Interviewer: The target is the MRH domain of human glucosidase 2 subunit beta: SQCYELTTNEYVYRLCPFKLVSQKPKLGGSPTSLGTWGSWIGPDHDKFSAMKYEQGTGCWQGPNRSTTVRLLCGKETMVTSTTEPSRCEYLMELMTPAACPE

The starting minibinder is: GPEEIESLSDEEFERAVARQVERFSRFLKAARRRGRAERATLFLAAFETLEPILEARRSGTSPGGYSEAEVRRKVRELAEMMANSAAVRAILN

Designer: Every structure and outcome here is a computational prediction, untested by experiment.

Interviewer: What happens when the binder takes the substitutions E14L, E38R and L44R?

Designer: The mutant ranks far worse, so the start remains the parent sequence. Binder Glu38 originally rests against target Pro97, while Glu14 and Leu44 make no lasting contact. The mutant cannot be placed reliably on the target, so its contacts cannot single out a cause.

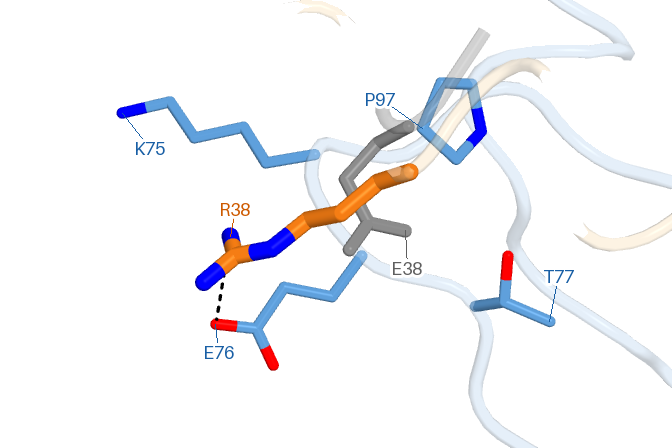
E38R, with the old side chain in gray, the new one in orange, and target Lys75, Glu76, Thr77 and Pro97 in blue. Dashes in these pictures mark polar contacts in a single prediction; the discussion ignores those that don't recur across predictions.

Interviewer: What about A46G, Y66L and E70Q?

Designer: The modelled interaction gets stronger, and this becomes the parent sequence. In binder helix 3, Ala46 packs against target Phe18, which Gly46 only grazes. Loop position 66 still lacks a steady partner, and Gln70 brushes target Gln55. Elsewhere, binder Arg39 and Lys74 gain hydrogen bonds to the target backbone at Cys100 and Trp37, respectively. These may outweigh the lost packing, but no single substitution can take the credit.

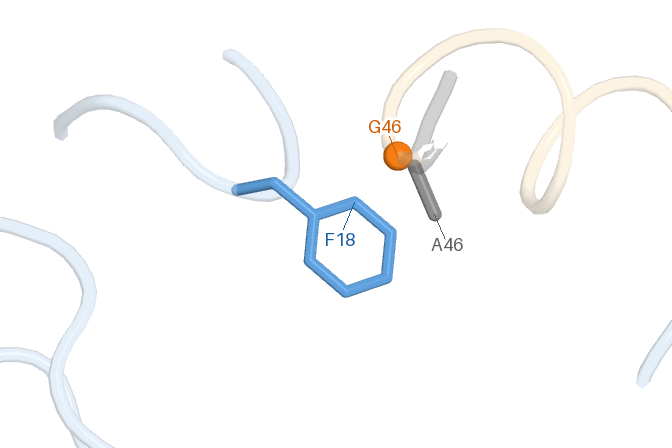
A46G beside target Phe18.

Interviewer: How do G1S, P52E and K74A fare?

Designer: They rank better and are carried forward. Unlike proline, binder Glu52 forms a salt bridge with target Lys19, and it may also suit helix 3 better. Ala74 gives up lysine's hydrogen bond and most of its packing with target Trp37, while position 1 stays out of contact. The new charge pair is a plausible cause, though it is not isolated.

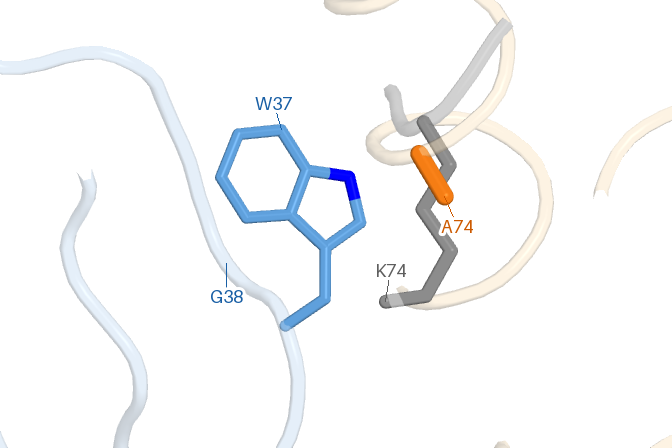
K74A with target Trp37 and Gly38.

Interviewer: And M81I alone?

Designer: It ranks about the same and is not kept. In binder helix 4, Met81 lies against three target aromatics: Phe18, Trp40 and Phe48. The shorter, branched isoleucine reaches only the latter two, suggesting that a hydrophobic side chain here need not touch all three.

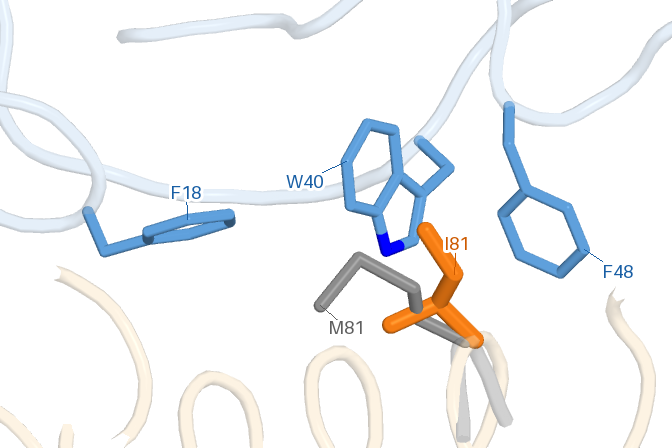
M81I with target Phe18, Trp40 and Phe48.

Interviewer: What comes of R39Y, T49K and Q70Y?

Designer: The modelled interaction is essentially unchanged, so the parent sequence stays. Binder Tyr39 trades arginine's salt bridge with target Glu102 for a hydrogen bond and loses the bond to Cys100. Lys49 keeps threonine's packing against target Phe18 and adds a bond to its backbone. Tyr70 exchanges a bond to target Gln55 for packing along Thr36 and Trp37 and a bond to the Trp37 backbone. Gains and losses may cancel.

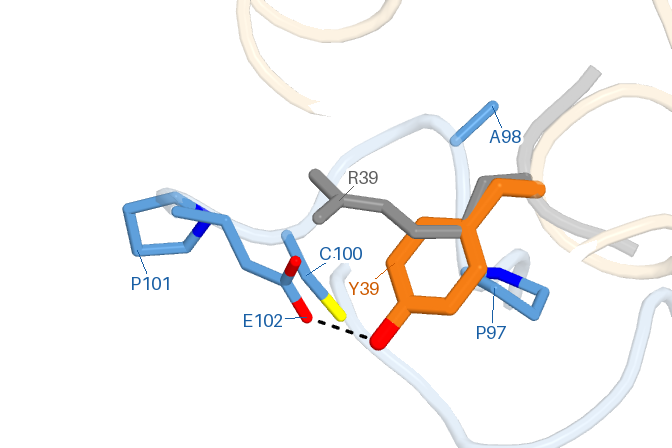
R39Y with target Pro97, Ala98, Cys100, Pro101 and Glu102.

Interviewer: Suppose the binder takes R73L, L78Y and S85M?

Designer: That mutant is far inferior by the score and is dropped. Binder Leu78 packs against target Phe18, but Tyr78 finds no steady partner, and Leu73 loses arginine's faint touch on target Gly38. Met85 retains serine's contact with target Phe48 and adds Ala98. Binder Ala45 also leaves target Phe18, so poorer packing around that ring may contribute.

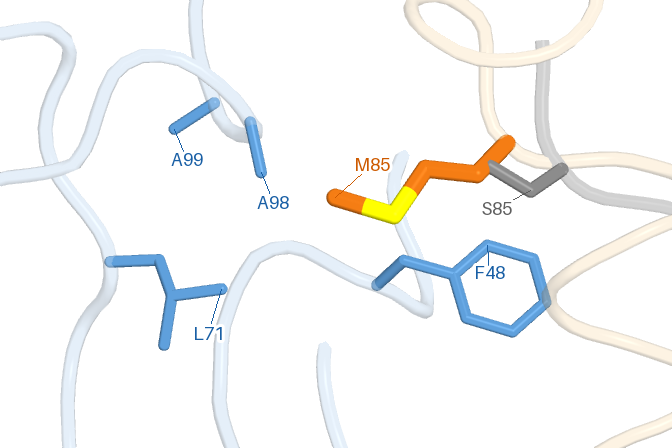
S85M with target Phe48, Leu71, Ala98 and Ala99.

Interviewer: Where do E38R, P63A and M81Y land?

Designer: About level with the parent sequence, which is retained. Binder Arg38 keeps the contact with target Pro97 and adds a hydrogen bond to the Lys75 backbone. Tyr81 meets the same aromatics as methionine, and loop position 63 stays off the interface. Since Arg38 is tolerated here, the first mutant's collapse may owe more to its other substitutions, although the backgrounds differ.

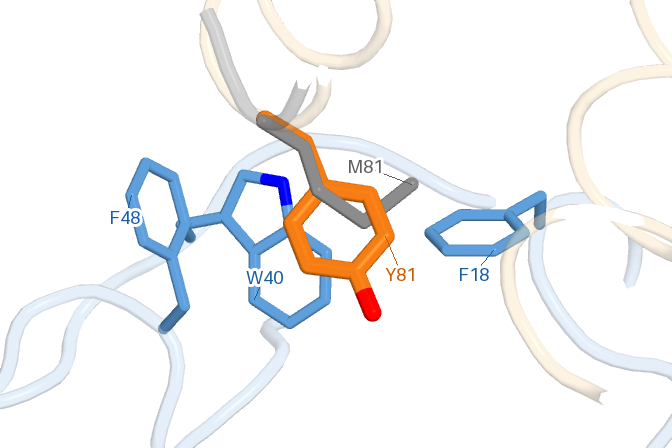
M81Y with target Phe18, Trp40 and Phe48.

Interviewer: What does Q70R do by itself?

Designer: It ranks slightly better and joins the parent sequence. In binder helix 4, Gln70 hydrogen-bonds to target Gln55. Arg70 instead leans on Gln55 and bonds to the target's Thr36 side chain and the backbone of Thr36 and Trp37. Arginine's reach and multiple donors probably suit these oxygens, though binder Arg39 meanwhile loses its salt bridge with target Glu102.

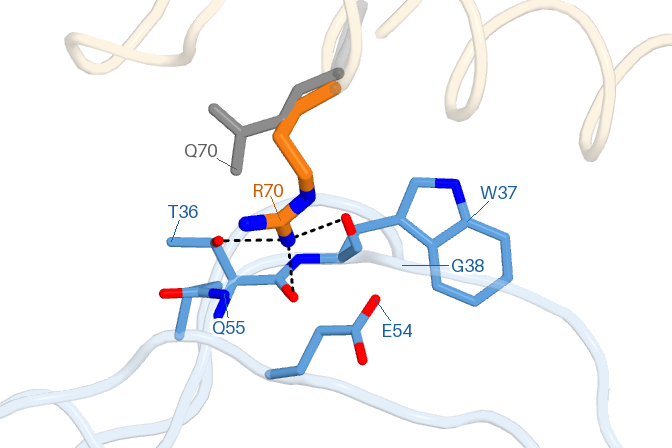
Q70R with target Thr36, Trp37, Gly38, Glu54 and Gln55.

Interviewer: How about R15A, V17T and T49N?

Designer: The modelled interaction gets much weaker, so none is kept. Binder Thr49 both packs against target Phe18 and bonds to its backbone, whereas Asn49 only packs. Yet earlier parent sequences also lack that bond, so the contacts hardly explain such a drop. Positions 15 and 17, in helix 2, have no steady target contact before or after and might act through the binder's fold.

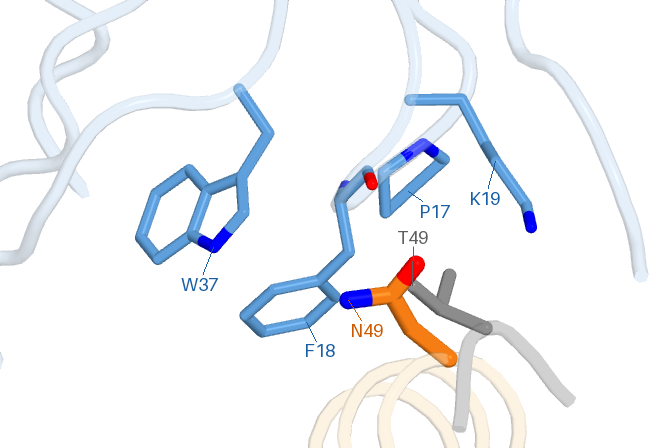
T49N with target Pro17, Phe18, Lys19 and Trp37.

Interviewer: And R39Y, L42I and T49Y together?

Designer: The combination is computed to be unfavorable and is set aside. Binder Tyr39 rests on target Pro97 but lacks arginine's bonds to the Cys100 and Glu102 backbone. Ile42 keeps leucine's contacts with target Phe18 and Ala98 but loses Pro17. Tyr49 lies against target Phe18 and Lys19 without threonine's hydrogen bond. These losses along helix 3 may add up, although Tyr39 is tolerated in an earlier combination.

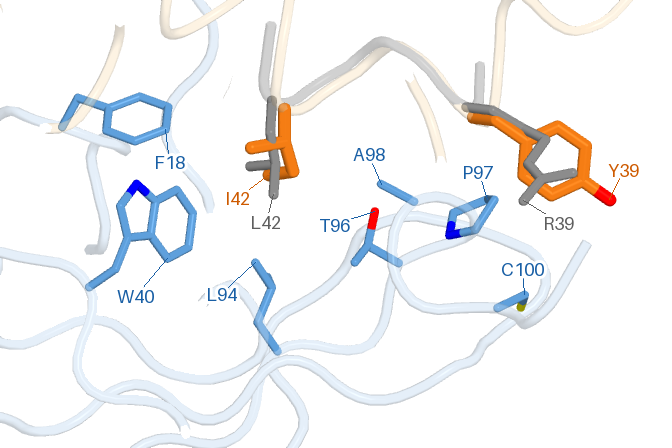
L42I and R39Y with target residues including Phe18, Pro97, Ala98 and Cys100.

Interviewer: What is the result of T41L, E52R and R70Y?

Designer: It ranks far worse, leaving the parent sequence in place. No dependable arrangement of the complex emerges. Beforehand, binder Thr41 skims target Tyr4 and Thr77, Glu52 pairs with target Lys19, and Arg70 bonds to target Thr36 and Trp37. Arg52 would put a positive charge near that lysine, making repulsion a reasonable suspect, especially as Tyr70 appears earlier without evident harm.

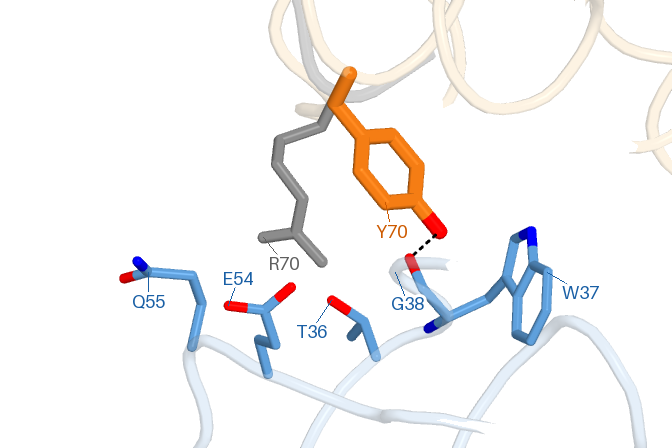
R70Y with target Thr36, Trp37, Gly38, Glu54 and Gln55.

Interviewer: What follows from A45Y, A74L and E77T?

Designer: They are computed to be highly unfavorable and are discarded. In the parent sequence, Ala45 sits against target Phe18 and Ala74 grazes target Trp37. Binder Glu77 lies along target Trp37 and Ser39 and makes backbone hydrogen bonds with Trp40. The mutant's placement is too uncertain to assign contacts. Larger residues may crowd the alanine sites, or threonine may fail to replace glutamate's contacts.

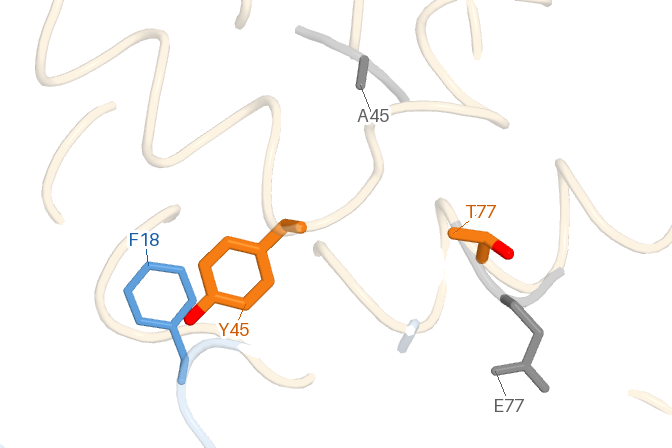
E77T and A45Y with target Phe18, the old binder superimposed on the new pose.

Interviewer: How do E22R, R26A and R70Q compare?

Designer: They are roughly equivalent by the score, and the parent sequence holds. Binder positions 22 and 26, in helix 2, make no regular target contact either way. Gln70 gives up arginine's bonds to target Thr36 and Trp37 and again bonds to Gln55, which fits with arginine's advantage being small.

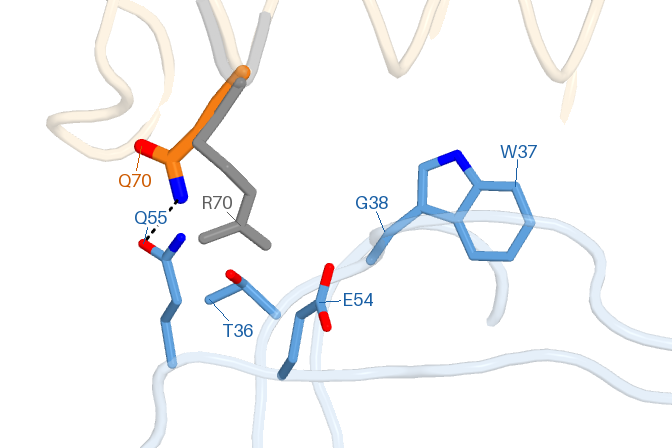
R70Q with target Thr36, Trp37, Gly38, Glu54 and Gln55.

Interviewer: And S85K?

Designer: The ranking hardly moves, and the substitution is not adopted. Binder Ser85, in a loop, touches target Phe48, while Lys85 has no settled partner. That contact may be dispensable, or binder Arg39 may compensate by regaining its salt bridge with target Glu102.

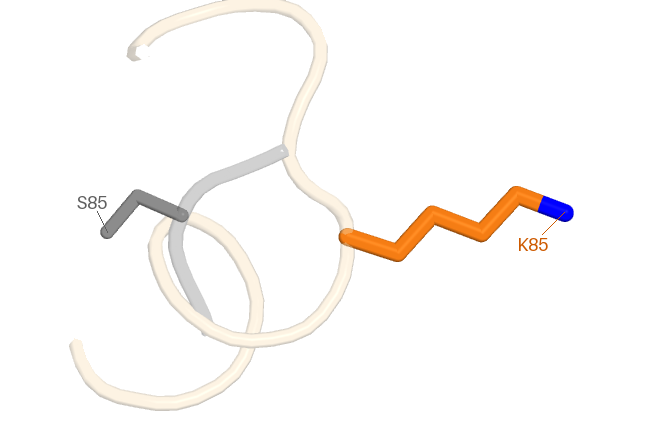
S85K, with the old binder superimposed on the new pose and no target residue near enough to draw.

Interviewer: Which design ranks best overall?

Designer: The one carrying G1S, A46G, P52E, Y66L, K74A and, by way of glutamine, E70R. It ranks far better than the start, and its interface is predicted with confidence.

Its sequence is: SPEEIESLSDEEFERAVARQVERFSRFLKAARRRGRAERATLFLAGFETLEEILEARRSGTSPGGLSEARVRRAVRELAEMMANSAAVRAILN

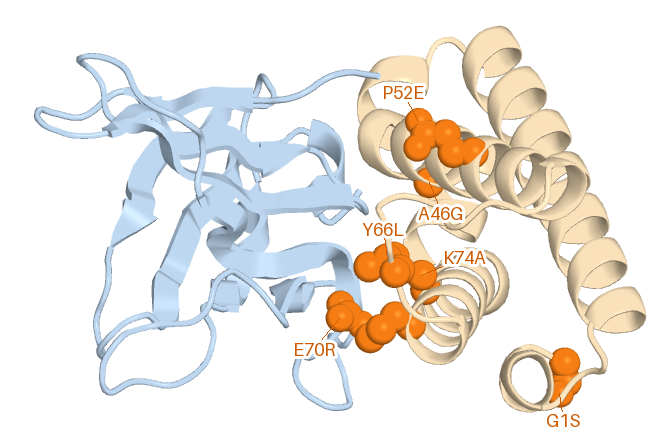
The whole final complex, with the target in pale blue, the binder in pale orange and the side chains that differ from the start as orange spheres.

Interviewer: So what does this target want from a binder?

Designer: The predictions favor a largely hydrophobic face on helices 3 and 4. Binder Leu42, Ala45, Thr49 and Leu78 gather around target Phe18, with a small residue at 46. Binder position 81 covers target Trp40 and Phe48 and accepts methionine, isoleucine or, in combination, tyrosine.

Around that core they favor polar side chains: Arg39 reaching the target backbone at Cys100 and Glu102, an acidic residue at 52 facing target Lys19, Glu77 beside target Trp40, and a hydrogen-bond donor at 70, where arginine has a slight edge.

They argue against a positive charge at binder position 52, bulky aromatics at 45 or 78, and threonine at 77. Each of those warnings is an inference from a mutant with several substitutions.